# Side-chain swaps in a minibinder against an Fe2OG dioxygenase domain-containing protein

The surface covered by this binder was a patch of β-sheet bearing methionine and phenylalanine side chains, bordered by loops with prolines, aromatics and several polar residues. It belonged to an Fe2OG dioxygenase domain-containing protein from Gammaproteobacteria.

Target sequence: MTTQVENRWHFGVPIFEAQLPGLLEKRELLRDRLLALQAEEEGVARSNQRGWHSRDDLHKSSDPLLQWLTEQIYQLGVQLIRHAEGGGTESPVFLSSLWANINDFGAWNAPHAHLPCEWSGCIYVDVEESPSEESNGIHPGDIMFFDPVPVGAPYRKSSTVSYTPRNGTLYLFPGYLMHMVAPHYEEKPRISMAFNFRLGDVLTSVAR

Starting minibinder, 74 residues: GKVKLFLFKAMENYYAAVVLLIDDKGNVYPIKAALALISDELAEELNGYEVPVENEEEVQEAVRYLERRLGFRF

Modelled complex:
């Protein structure tokens, strides 16, 4: 006699991982452009600990390389957001911010979320893909996501998940999802870019 | 080295708690992290707590002390 088991999942937290089209091909140009921007601008203080954070409006740049990058992020981001919506509703999608992080040796990003943005993400321009192993299975430069259900913490084996990014990778995840970046302990700078998407509402999008 | 607690506010009475091990060279290693229900009052009291540690046993003692004060286990 065979017992049939149905399994239903609800309240999941999506974390998308994809390759951003064309990023690997333009990676060195983008790296050099971001290092030049770091040399020209003091940067801003956000979650960055010992690291450099650019201004957050790089998606509005007149630089053709950044314009190209913005278009790639937008196209893939919309595709992933539509996938998460299940194909029924097409909310208006706006890329509301784009910035760079350059983390030298010992730099990290403190825990944060991106409220009120519905989706957030990042791309990896220049990261060490075989970082030295460190404590507790967390490698230098990992992105770590916090379990958003705090009442469950005593009953789970871990309250975070970590990902070791590869060059050319894009992650997209809900804006409410708390995350951090583990300290960077490699010789060359760790260079990533991050972005937020806002979604419009049919009732409130008249004034666009 | 030393053990240090940072509390990063997610919303009222919700914090990302990160316990760092800082070695004698100043290198930082996150050893515990969780999003937890922590009152704003307790977070103000405990954010930035640090204690020197010389070995793994003292690290574990510091973590247990923080768990008792915070009211949850990592």
């Amino acid at each position: 006699m065979t017992t049939q088991v149905e399994n239903r999942w609800h309240f999941g937290v999506p974390i998308f991982e994809a390759q951003l089209p064309g990023l690997l091909e333009k990676r060195e140009l983008l790296r050099d452009r971001l290092l030049a921007l770091q040399a020209e601008e003091e940067g801003v203080a956000r979650s960055n600990q010992r690291g450099w954070h650019s201004r957050d409006d790089l998606h509005k740049s007149s630089d053709p390389l950044l314009q190209w990058l913005t278009e790639q992020i937008y196209q893939l981001g919309v595709q992933l957001i539509r996938h998460a919506e299940g194909g029924g509703t097409e909310s208006p999608v706006f890329l509301s911010s784009l910035w760079a992080n350059i983390n030298d040796f010992g730099a990290w990003n403190a825990p944060h979320a991106h409220l009120p943005c519905e989706w957030s993400g990042c791309i990896y321009v220049d990261v060490e893909e075989s970082p030295s192993e460190e404590s507790n299975g967390i490698h230098p430069g990992d992105i770590m996501f916090f379990d958003p259900v705090p009442v469950g913490a005593p009953y789970r084996k871990s309250s975070t998940v970590s990902y070791t990014p590869r060059n050319g990778t894009l992650y997209l995840f809900p804006g409410y999802l708390m995350h951090m970046v583990a300290p960077h302990y490699e010789e060359k700078p760790r260079i990533s870019m991050a972005f937020n998407f806002r979604l419009g509402d049919v009732l409130t999008s008249v004034a666009r | 080295g030393k053990v240090k607690l940072f509390l990063f506010k997610a919303m009222e009475n919700y914090y990302a708690a990160v316990v760092l091990l800082i070695d004698d060279k100043g290198n930082v290693y996150p050893i515990k992290a969780a999003l937890a229900l922590i009152s704003d009052e307790l977070a103000e009291e405990l954010n930035g707590y640090e204690v020197p540690v010389e070995n793994e046993e003292e690290v574990q003692e510091a973590v247990r002390y923080l768990e008792r004060r915070l009211g949850f286990r990592f």

All structures and binding effects described here were predicted by computation, and none was measured.

The starting binder met the target with three strands. On the first, Phe8 touched target Ala110 and Pro111. The second ran from Tyr14, against target Pro150, to Leu20, against target Trp108. The third crossed target Tyr185, Pro183, Met180, Phe146 and Met178. Each step made one or two swaps in the running best and was judged against it.

## Step 1: G26Y/A33H

The binder bearing G26Y/A33H was predicted to underperform the starting design, which remained the running best. On the binder's third strand, Gly26 had grazed target Arg50 and Ala33 had rested on target Phe146. The variant could not be placed reliably, so its contacts were unknown. Both swaps put rings where there had been little bulk, and either might have crowded the interface.

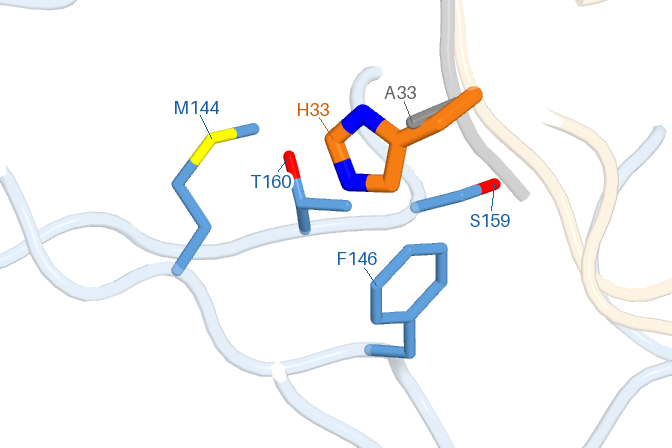
A33H, with the variant laid onto the earlier pose, near target Met144, Phe146, Ser159 and Thr160 (old side chain gray, new one orange, target residues blue). Here and below, any dashes link polar atoms that lie close in one sampled model; the text follows the consensus of the predictions, so the two can differ.

## Step 2: N27R/V28M

With N27R/V28M in place, the running best was far outperformed as a predicted binder, and both swaps were carried forward. On the third strand, Arg27 kept the asparagine's contact with target Tyr185 and also reached Phe105. Met28 kept the valine's contact with target Pro183 and its backbone hydrogen bond to Tyr185, while adding Trp108.

Elsewhere, binder Phe8 gained target Trp108 as binder Leu20 lost it, and binder Val18 and Pro30 picked up target Met180 and Met144, respectively. The longer side chains probably covered the target's aromatic loop residues better, though neither swap could be credited alone.

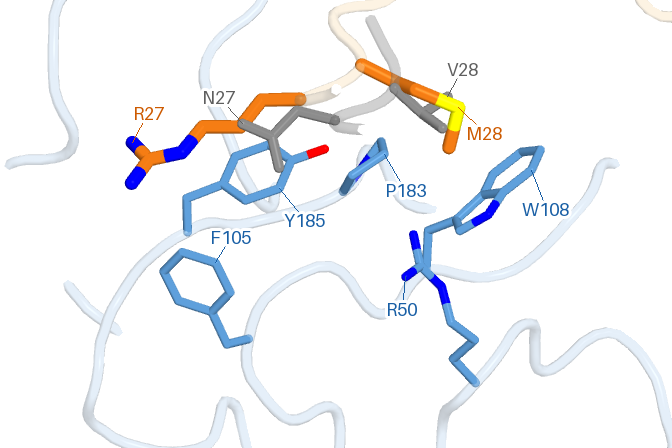
N27R and V28M with target Arg50, Phe105, Trp108, Pro183 and Tyr185.

## Step 3: A16I/K32R

A16I/K32R was a loss for predicted binding. On the second strand, Ile16 kept the alanine's contacts with target Pro111 and Phe146 and added Met178. Arg32, on the third, only brushed target Asn136, where lysine had held no lasting contact. Binder Val18 lost target Pro111, and binder Leu35 traded target Phe146 for Pro148 and Pro150. The branched isoleucine may have propped its neighbors out of position, but it was not tested alone.

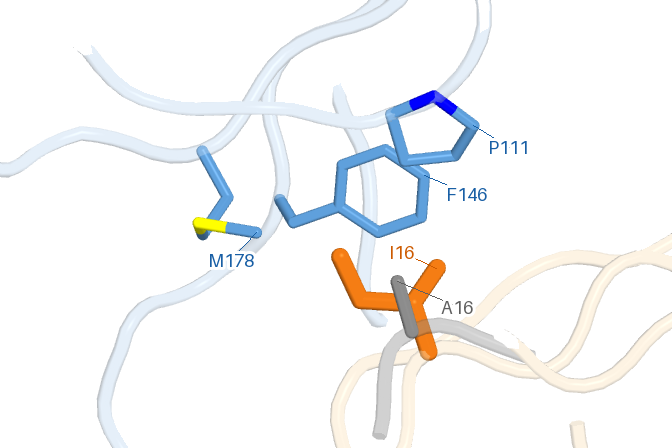
A16I with target Pro111, Phe146 and Met178.

## Step 4: V18E/F74W

Upon V18E/F74W, the complex was predicted to form far less readily. Val18, on the second strand, had touched target Pro111 and Met180, and glutamate kept only Met180. At the binder's C-terminus, Phe74 had skimmed target Ser159, while Trp74 found no steady partner. Binder Arg27 and Tyr29 also lost target Phe105 and Tyr185, respectively. The likelier cause was the carboxylate, which would have to shed water against a nonpolar surface.

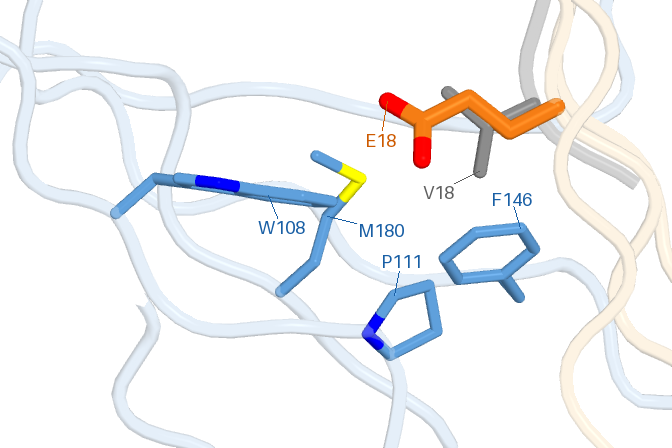
V18E with target Trp108, Pro111, Phe146 and Met180.

## Step 5: F8Y

The binder bearing F8Y performed about like the running best in the prediction, and the swap was not kept. On the first strand, tyrosine preserved the contacts with target Ala110 and Pro111 but gave up Trp108, which binder Phe6 then touched. The hydroxyl seemed tolerable, perhaps because the neighboring ring made up the difference.

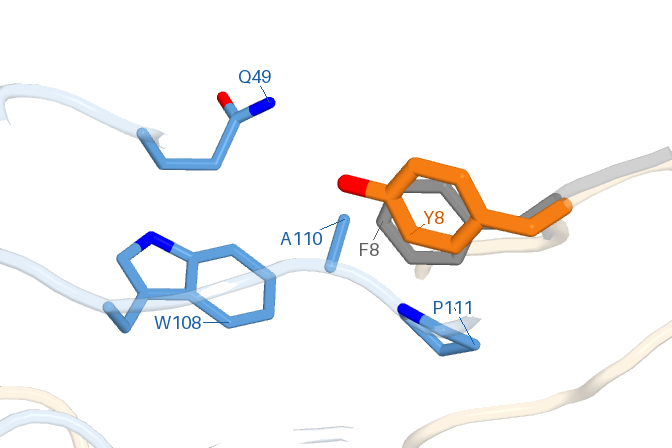
F8Y with target Gln49, Trp108, Ala110 and Pro111.

## Step 6: P30W

P30W left the running best as the better predicted binder by a wide margin. Pro30, on the third strand, had nestled against target Met144, Ala182 and Pro183. Tryptophan instead touched target Ile138, Met144 and Met180, with a backbone hydrogen bond to Ser135. Binder Val18, Arg27 and Tyr29 lost target Met180, Phe105 and Tyr185, respectively. The indole apparently found room only at its neighbors' expense.

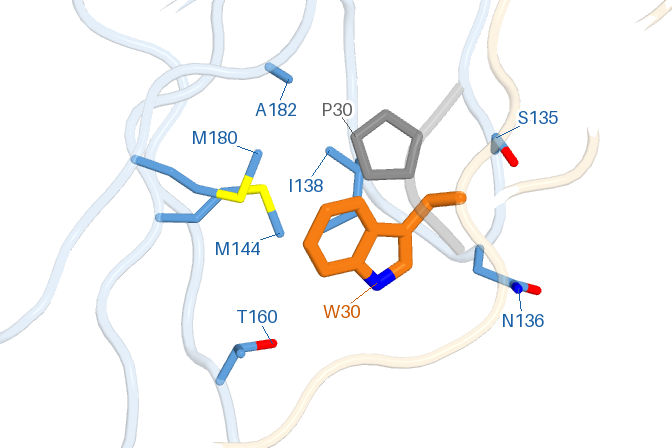
P30W with target Ser135, Asn136, Ile138, Met144, Thr160, Met180 and Ala182.

## Step 7: F6M

F6M was a gain for predicted binding and joined the running best. Phe6, on the first strand, had made no stable contact with the target, whereas Met6 lay against target Trp108. A flexible thioether can settle onto an indole where a rigid phenyl ring cannot, which plausibly explained the gain. It came even though binder Arg27 lost target Phe105.

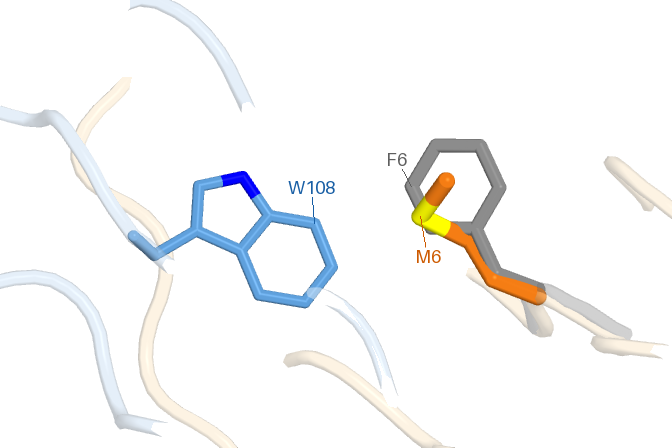
F6M with target Trp108.

## Step 8: F8L/L35W

Upon F8L/L35W, the modelled complex formed much less readily. Binder Phe8 had spanned target Trp108, Ala110 and Pro111, and leucine reached only Pro111. On the third strand, Trp35 kept the leucine's contacts with target Phe146 and Met178 and added Pro148 and Pro150. Lost coverage at position 8, excess bulk at position 35, or both could have been responsible.

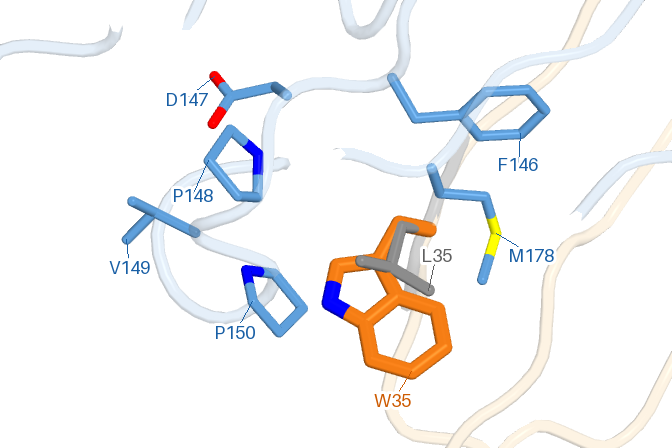
L35W with target Phe146, Asp147, Pro148, Val149, Pro150 and Met178.

## Step 9: P30D/L35V

The binder bearing P30D/L35V fell far short of the running best in predicted binding. Asp30 touched and hydrogen-bonded to target Ser135, abandoning the proline's seat on Met144, Met180, Ala182 and Pro183. Val35 kept target Phe146 but exchanged Met178 for Asp147 and Ser159, with a backbone hydrogen bond to the latter. Binder Phe8 and Val18 also lost target Trp108 and Met180, respectively. The new polar contacts seemed poor compensation for the nonpolar packing given up.

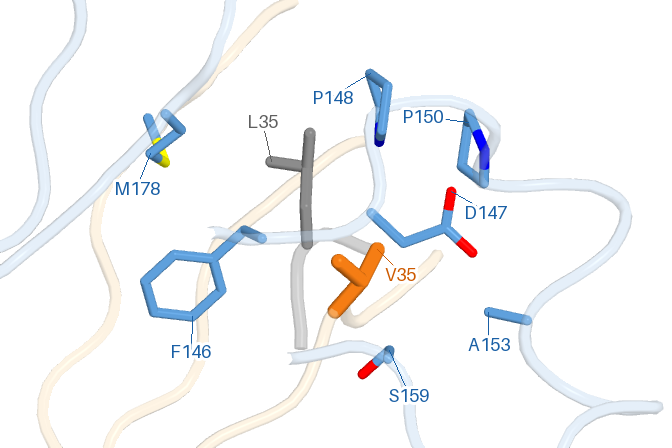
L35V with target Phe146, Asp147, Pro148, Pro150, Ala153, Ser159 and Met178.

## Step 10: L20F/F72V

Once L20F/F72V was made, the running best was outperformed in predicted binding, and both swaps were kept. Leu20, on the second strand, had been without a steady partner, but Phe20 bridged target Trp108 and Pro183, while binder Met28 let go of that proline. In the binder's C-terminal loop, Val72 sat against target Ala153, which phenylalanine had only grazed.

Next door, binder Arg73 gained a main-chain hydrogen bond with target Ala153 and a contact with Pro154, and binder Ala10 reached target Met178. The larger ring may have filled a gap while the smaller valine let the tail approach, but their shares could not be separated.

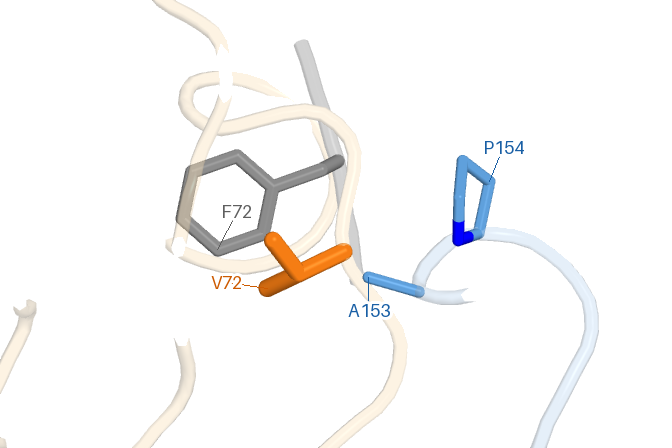
F72V with target Ala153 and Pro154.

## Step 11: F8S/A33L

F8S/A33L counted as a loss for computed binding. Binder Ser8 retained target Pro111 but lost Trp108 and Ala110, just as leucine had. Binder Leu33 extended beyond target Phe146 to Met144 and Met180, while binder Pro30 lost target Pro183. The result fitted a need for a ring at position 8, although Leu33 could also have intruded on the proline's seat.

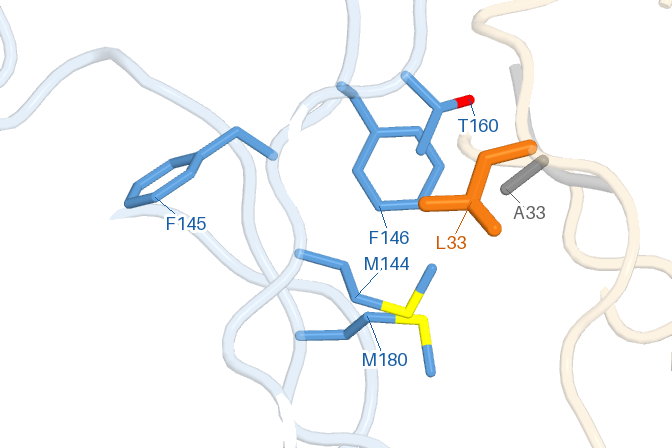
A33L with target Met144, Phe145, Phe146, Thr160 and Met180.

## Step 12: A33E

Upon A33E, the complex was expected to form less readily. Binder Glu33 kept the alanine's contact with target Phe146, added Met144 and Thr160, and hydrogen-bonded to the threonine. Binder Tyr29 no longer lay against target Glu133. That hydrogen bond probably did not repay the cost of putting a larger, charged group beside nonpolar side chains.

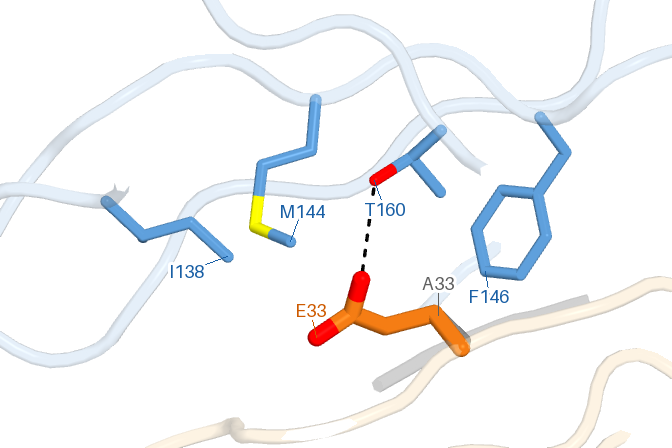
A33E with target Ile138, Met144, Phe146 and Thr160.

## Step 13: K32L/L35M

The binder bearing K32L/L35M was predicted to perform much like the running best, and neither swap was kept. Leu32 only skimmed target Asn136, as lysine had, and Met35 reproduced the leucine's contacts with target Phe146 and Met178. Binder Ile31 gained target Ser135 without evident benefit. Position 32 looked peripheral, and methionine seemed a fair substitute for a similarly sized leucine.

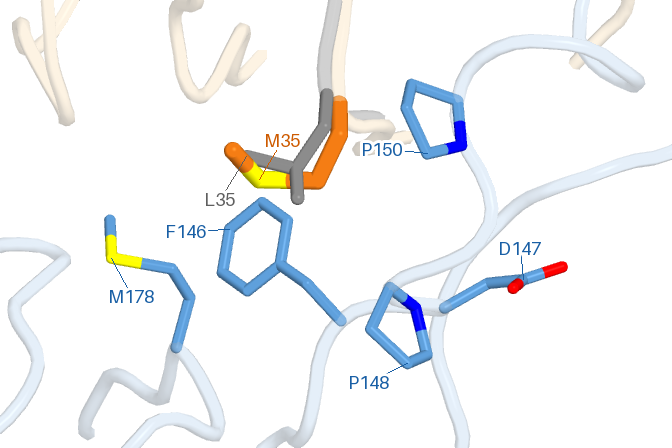
L35M with target Phe146, Asp147, Pro148, Pro150 and Met178.

## Step 14: A17K/V18S

After A17K/V18S, the running best remained by far the better predicted binder. On the second strand, Ala17 had lightly touched target Phe146, and Val18 had covered target Pro111 and Met180. No trustworthy arrangement emerged for the variant, so new contacts could not explain the result. A polar residue at position 18 again accompanied a large drop, but the long, charged Lys17 might equally have disturbed the interface or the fold.

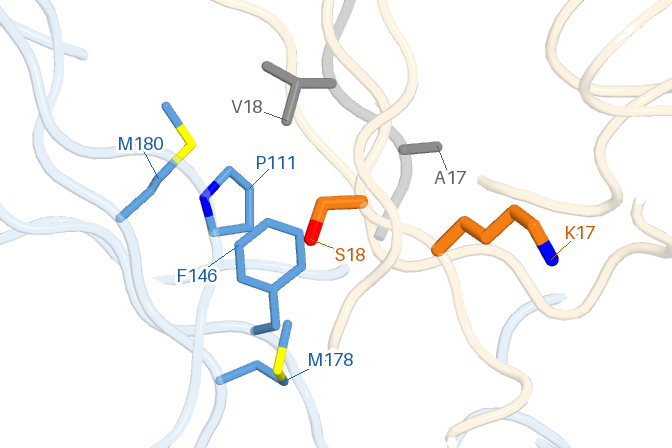
A17K and V18S, with the variant laid onto the earlier pose, near target Pro111, Phe146, Met178 and Met180.

## Step 15: A62V

A62V was roughly neutral for predicted binding and was not carried forward. The position lay on the binder's second helix, where neither alanine nor valine engaged the target, presumably the reason it mattered little. Binder Ile31 lost its backbone hydrogen bond to target Asn136 at no apparent cost.

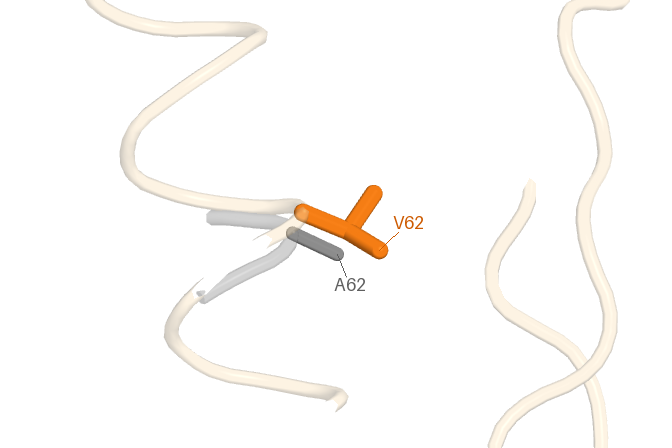
A62V, with no target residue close enough to be drawn.

## Step 16: P30W

Upon P30W, now in a background containing Met6, Phe20 and Val72, the modelled complex formed less readily. Binder Trp30 leaned on target Ser135 and hydrogen-bonded to it, leaving the proline's partners Met144, Met180, Ala182 and Pro183. Binder Ile31 took over part of that patch, but binder Phe20 lost target Trp108 and binder Tyr29 lost target Glu133. As before, tryptophan seemed too large for the site.

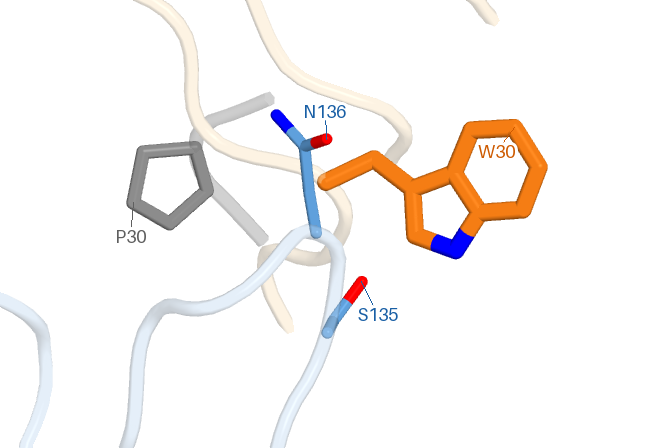
P30W, with the old binder laid onto the new pose, near target Ser135 and Asn136.

## Step 17: R27V

The binder bearing R27V underperformed the running best in the prediction. Val27 still touched target Tyr185, as arginine had, but nearby binder Tyr29 lost that ring along with its packing and hydrogen bond to target Glu133. Arginine may have helped to hold Tyr29 in place, or its charge may have suited the neighborhood of the glutamate.

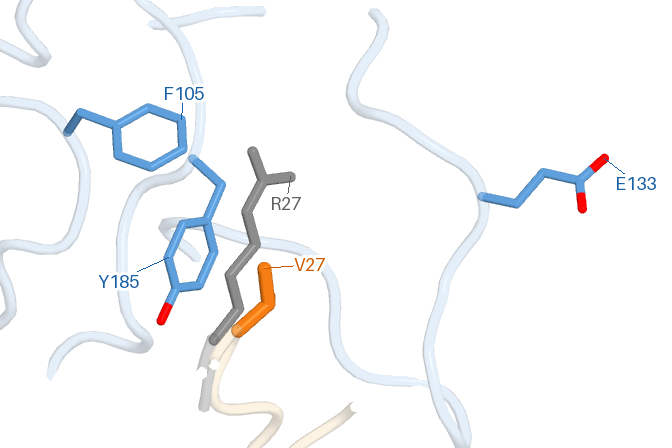
R27V with target Phe105, Glu133 and Tyr185.

## The design carrying F6M/L20F/N27R/V28M/F72V

The best design overall combined the swaps from steps 2, 7 and 10. It was predicted to bind far better than the start, and its interface was modelled with confidence.

Final sequence: GKVKLMLFKAMENYYAAVVFLIDDKGRMYPIKAALALISDELAEELNGYEVPVENEEEVQEAVRYLERRLGVRF

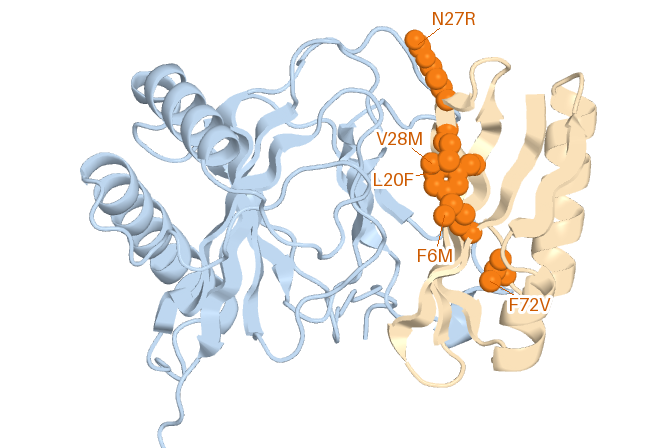
The whole final complex, with the target pale blue, the binder pale orange and the side chains that differ from the start as orange spheres.

## What this target wants from a binder

The predictions favored compact, nonpolar side chains over the target's sheet and nearby prolines: binder Pro30 on Met144, Met180, Ala182 and Pro183, binder Val18 on Pro111 and Met180, and binder Ala16 and Ala33 on Phe146. Binder position 35 accepted leucine or methionine against target Phe146 and Met178.

Around target Trp108 they favored larger hydrophobic groups, with methionines at binder positions 6 and 28, phenylalanine at 20 and an aromatic ring at 8. Beside target Tyr185, binder Arg27 was preferred to valine, with binder Tyr29 reaching target Glu133. In the best design's tail, a small Val72 accompanied main-chain pairing between binder Arg73 and target Ala153. Several of these preferences rested on paired swaps and were correspondingly less certain.

The predictions argued against polar residues at binder position 18, bulk or charge at 30 and 33, and removal of the ring at 8. Extra contacts or hydrogen bonds at one position were generally a poor trade when its neighbors lost their fit.